# Designing a minibinder against archaeal cytidylate kinase

The target was an archaeal cytidylate kinase, an enzyme that phosphorylates CMP.

Target sequence, possibly a single domain: MTKSIVISGPPAVGKTTVAKGLAEEFSLQYLSGGDVLKEMAKEQGFDSAGDDWWDTEEGMKFLNQREKNSEFDKKLDEKLTKLFNEGGMVITSYTLPWLIKDGIRIWLEGSHESSTKRMQTRDDMSSEDAYQITKQRFDKNKALYKKLYDFDFGDDKSVFDVIINTDNLTAQQVIDVAKETVRKLL

The site comprised an acidic target loop (D155 to D161), a largely hydrophobic strand (V162 to N165), and a helix bearing V177, E180 and K184. The binder had 68 residues, with two helices joined by a long loop.

Starting binder: KFEGFSKKERKELEKYKKELNLRGASIYYDLRYGDDDPKAILEKVVDKRVETRKKFNKILIKNGVPPR

All structures and outcomes here were computed rather than measured, so they are best read as plausible estimates. Each round mutated the best design so far and was compared with it. Residues belong to the binder unless assigned to the target.

## The two helices and their flanking loops

Round 1 combined L20F and L42R. L20 had rested on target S158, and L42 on target V177 and E180. Predicted binding was weaker, and the variant could not be placed reliably. Either leucine may have fitted better than its larger replacement.

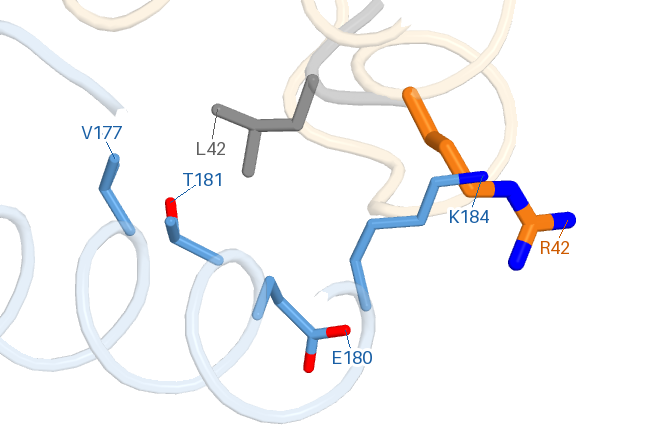
L42R overlaid on the earlier pose, with the old side chain in gray, the new one in orange, and target V177, E180, T181 and K184 in blue. Here and below, any dashes link polar atoms that lie close in one sampled model; a bond that most other predictions lack is treated as absent in the text.

Round 2 paired L20Q, again at the contact with target S158, with Y28L. Y28 had lain against target N165 and D167, hydrogen bonding to target N168 and the D167 backbone. The pair was expected to hurt. No dependable binding pose emerged, leaving the cause unclear.

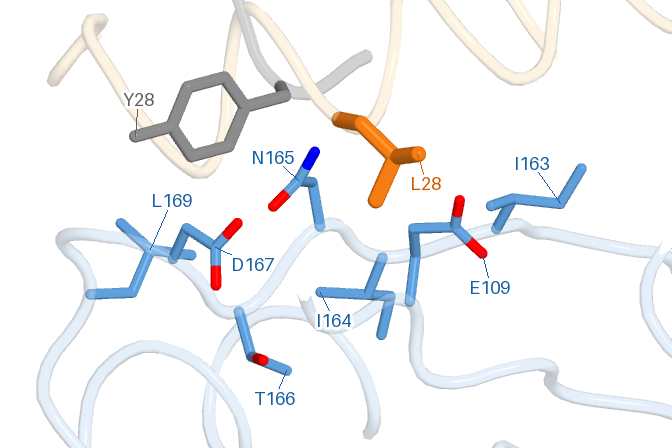
Y28L overlaid on the earlier pose, near target I163, N165 and D167.

Round 3 introduced P38F and R68M. P38, in the second helix, had no consistent partner, while the terminal R68 grazed target R105, D156 and V159. The variant came out ahead in the prediction, and both mutations were kept. F38 packed against target V177 and E180, and M68 against target S158 and V159. Both plausibly buried more nonpolar surface, though their contributions could not be separated.

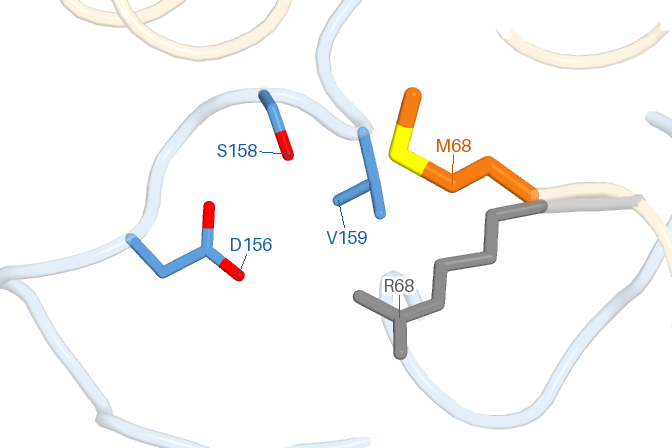
R68M beside target D156, S158 and V159.

In round 4, E43D shortened a side chain that leaned on target K184. It was predicted to be harmless but no improvement, and was not kept. D43 formed a salt bridge with that lysine, perhaps trading packing for an interaction of similar value.

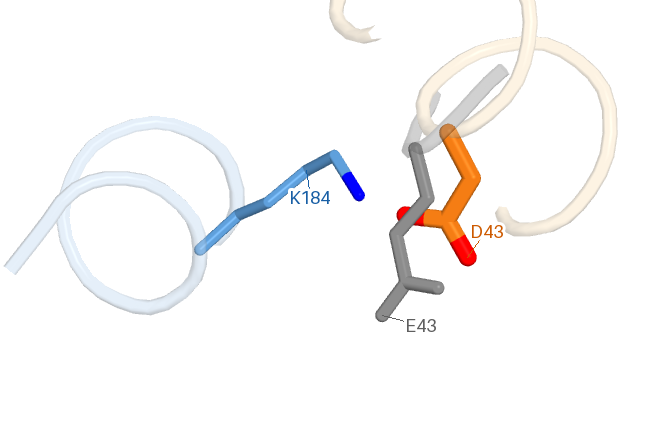
E43D beside target K184.

Round 5 tested R23M at a loop position with no lasting target contact. It was predicted to be harmful. M23 only brushed target I163, and the contacts did not explain the loss.

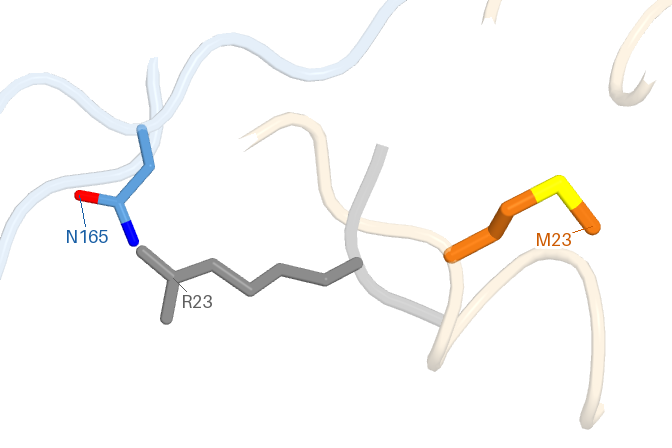
R23M near target N165.

Round 6 combined N21Q and V50I. N21 had hydrogen bonded to the backbone of target K157 and S158, while V50 scarcely reached target L185. The pair came out behind in the prediction. Q21 kept the bond to target K157 and added one to target D156, and I50 packed against target L185. The new contacts may not have repaid the cost of fitting larger side chains.

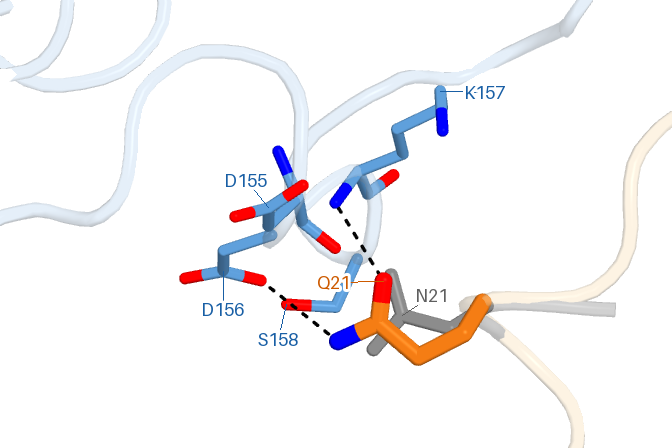
N21Q beside target D155, D156, K157 and S158.

Round 7 changed two lysines with K17R and K39S. K17 had formed a salt bridge with target D156 and touched target S158, and K39 had lain along target E180. Predicted binding was far weaker, with no reliable pose. Arginine may have fitted poorly despite keeping the charge, or the acidic surface at target E180 may have needed its positive neighbor.

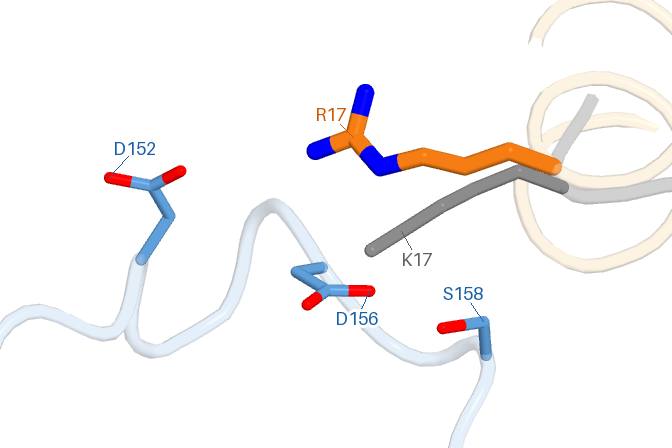
K17R near target D152, D156 and S158.

Round 8 tested L42Y alone, replacing a leucine that sat against target E180. The mutation was expected to hurt greatly. Y42 reached target V162 and V177 and hydrogen bonded to target T181, but V46 lost its contact with target L185. The ring was probably too bulky for the two proteins' helices to sit together as before.

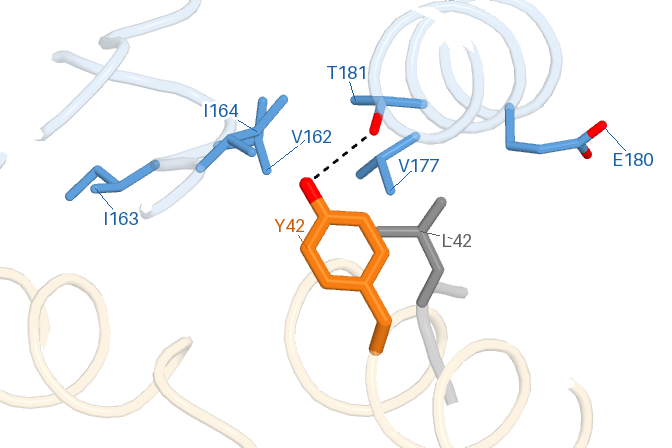
L42Y among target V162, V177, E180 and T181.

Round 9 enlarged two loop residues with A25I and P66W. A25 had just skimmed target I163, and P66 had no regular partner. The variant fell far behind in the prediction and had no convincing placement. Crowding near the target strand or a change in loop shape could have been responsible.

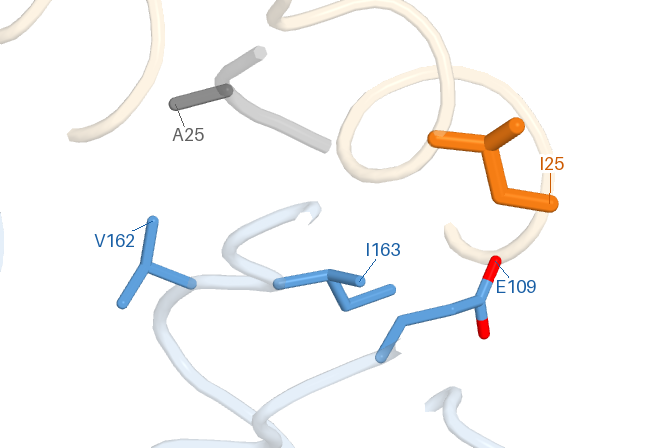
A25I overlaid on the earlier pose, near target E109, V162 and I163.

Round 10 combined F38M and L42K. Both old residues had touched target E180, and F38 also covered target V177. The pair was predicted to be very harmful, and the pose became uncertain. As in rounds 1 and 8, a preference for a compact, nonpolar residue at 42 would fit, although F38M may have contributed.

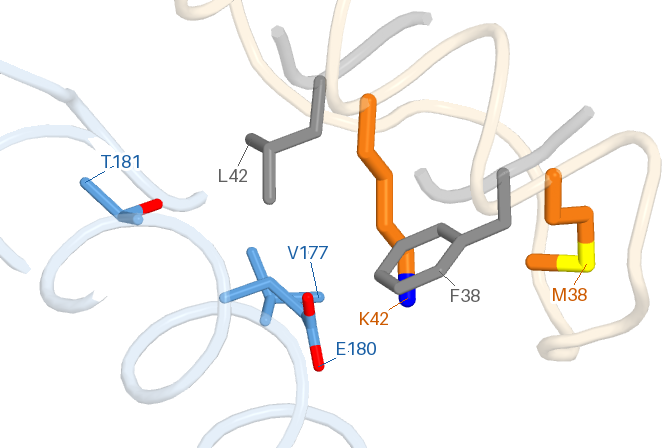
L42K and F38M near target V177, E180 and T181.

## The binder loop along the target strand

Round 11 introduced S26Y and D30P at two positions without persistent target contacts. Predicted binding was stronger, and both were carried forward. Y26 lay against target E109, K157 and I163 and hydrogen bonded to that lysine, while P30 met target L169 and Q173. The pair probably helped by widening the interface, and proline may also have stiffened the loop.

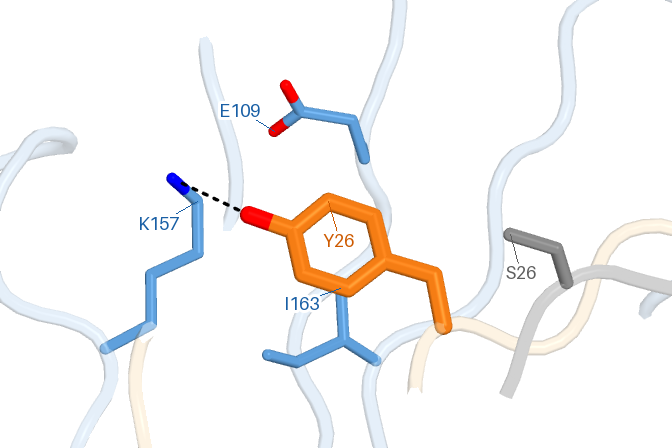
S26Y with target E109, K157 and I163, the old binder overlaid on the new pose.

In round 12, Y26F removed only the hydroxyl from the tyrosine contacting target E109, K157 and I163. The variant came out far behind in the prediction. F26 held no stable contact, P30 left target L169 and Q173, and N21 lost a hydrogen bond to target D156 gained in the previous round. The hydroxyl's bond to target K157 therefore seemed to anchor the ring and the surrounding loop.

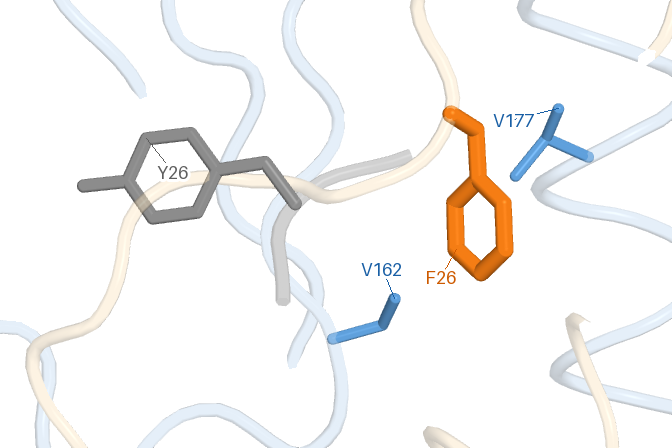
Y26F with target V162 and V177, the old binder overlaid on the new pose.

Round 13 paired Y26S, at the same tyrosine, with R49Y. R49 had hydrogen bonded to the backbone of target K157 and F160 and rested on target I163. Predicted binding was much weaker, and no trustworthy pose was found. Serine probably could not replace the ring, nor tyrosine reproduce arginine's bonds to backbone carbonyls, but neither effect was isolated.

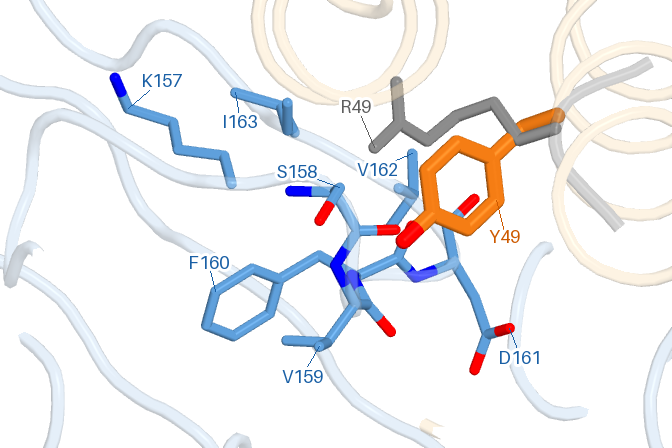
R49Y overlaid on the earlier pose, beside target K157 through I163.

Round 14 tested A25G, where the alanine by then had no steady partner. The mutation was predicted to be helpful and was kept. Glycine made no lasting contact either, so contacts did not explain the gain. Its backbone freedom may have eased the loop next to Y26.

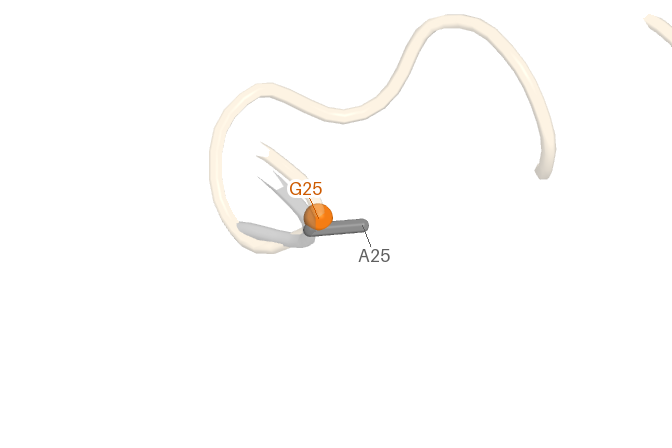
A25G, with no target residue close enough to be drawn.

## Charges on the target helix and surrounding contacts

Round 15 combined I27W and D47P. I27 had made backbone-to-backbone hydrogen bonds with target I163 and N165 and touched target V177, while D47 had formed a salt bridge with target K184. The pair was expected to hurt badly. W27 spread over target V162 to I164 without the N165 bond, P47 had no stable partner, and P30 lost its contacts. Tryptophan may have disturbed the strand pairing, and proline may have distorted the second helix.

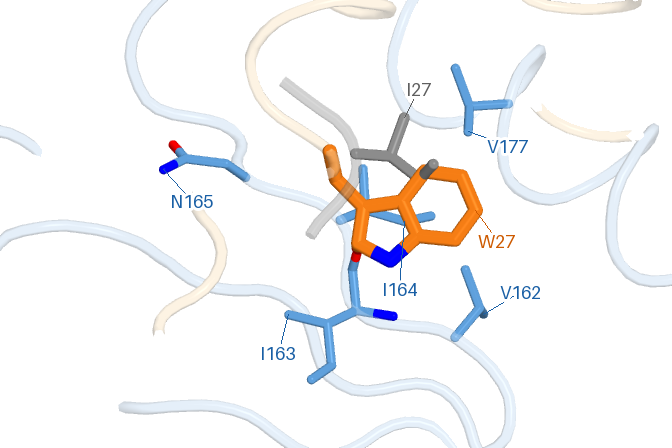
I27W beside target V162 through N165 and V177.

Round 16 introduced D47Y, at the salt bridge to target K184, and M68W, at the contact with target S158 and V159. Predicted binding dropped sharply. Y47 hardly reached the lysine, W68 retained only target V159, and P30 again disengaged. Losing the charge pair was a likely cause, though the bulkier tail could also have mattered.

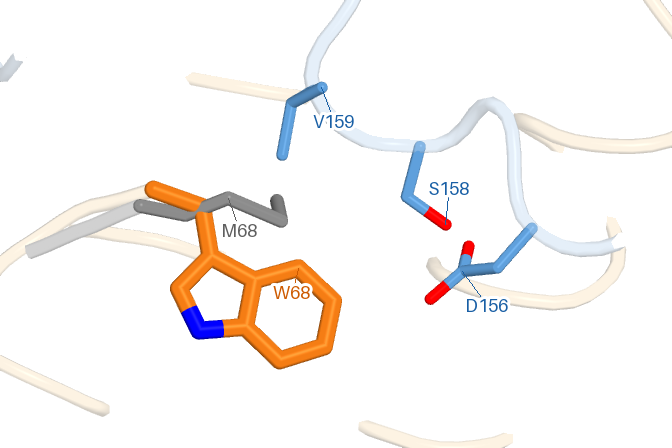
M68W near target D156, S158 and V159.

Round 17 tested K39Q and D47R, whose original residues formed salt bridges with target E180 and K184, respectively. Together they were predicted to be very harmful. Q39 hydrogen bonded to both target residues, but R47 found no steady partner, and L31 lost its packing on the target helix. Neutral hydrogen bonds apparently did not replace the charge pairs, and target K184 may have repelled R47.

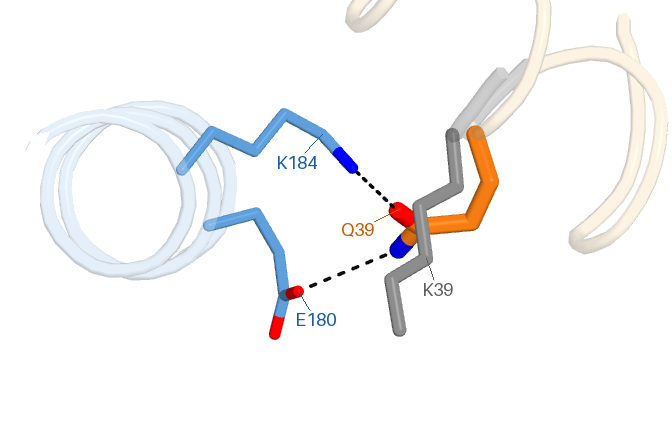
K39Q beside target E180 and K184.

## The whole interface

The best design overall came from round 14 and carried A25G, S26Y, D30P, P38F and R68M. Its predicted binding was far stronger than that of the starting binder, and its interface was modelled with confidence.

Final binder: KFEGFSKKERKELEKYKKELNLRGGYIYYPLRYGDDDFKAILEKVVDKRVETRKKFNKILIKNGVPPM

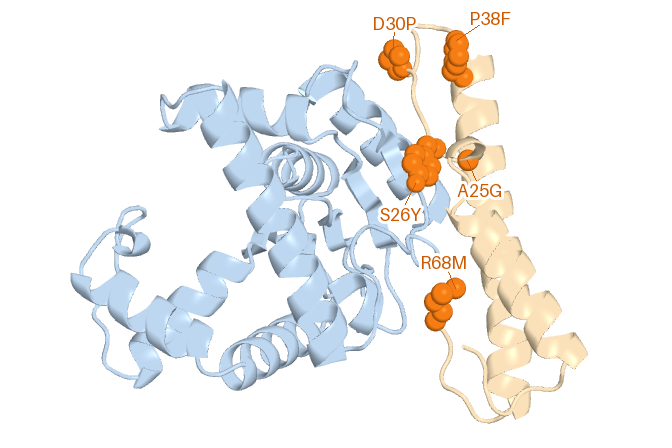
The final complex, with the target in pale blue, the binder in pale orange, and side chains that differ from the start as orange spheres.

Along the target strand, the predictions favored a loop with glycine at 25, tyrosine at 26, backbone pairing through I27, and proline at 30, which was tested only alongside Y26. Against the target helix, they favored nonpolar L31, L42 and V46, flanked by a positive K39 facing target E180 and a negative D47 facing target K184. At the acidic target loop, the favored design used K17 and R53 for salt bridges, N21 and R49 for hydrogen bonds to the backbone, and L20 and M68 for packing. Many of these roles rested on modelled contacts or paired mutations.

The clearest things to avoid, according to the predictions, were removing the hydroxyl of Y26 and putting a bulky tyrosine at 42. Variants with a positive charge at 42 or without the acid at 47 also fell behind, though always with a second mutation present.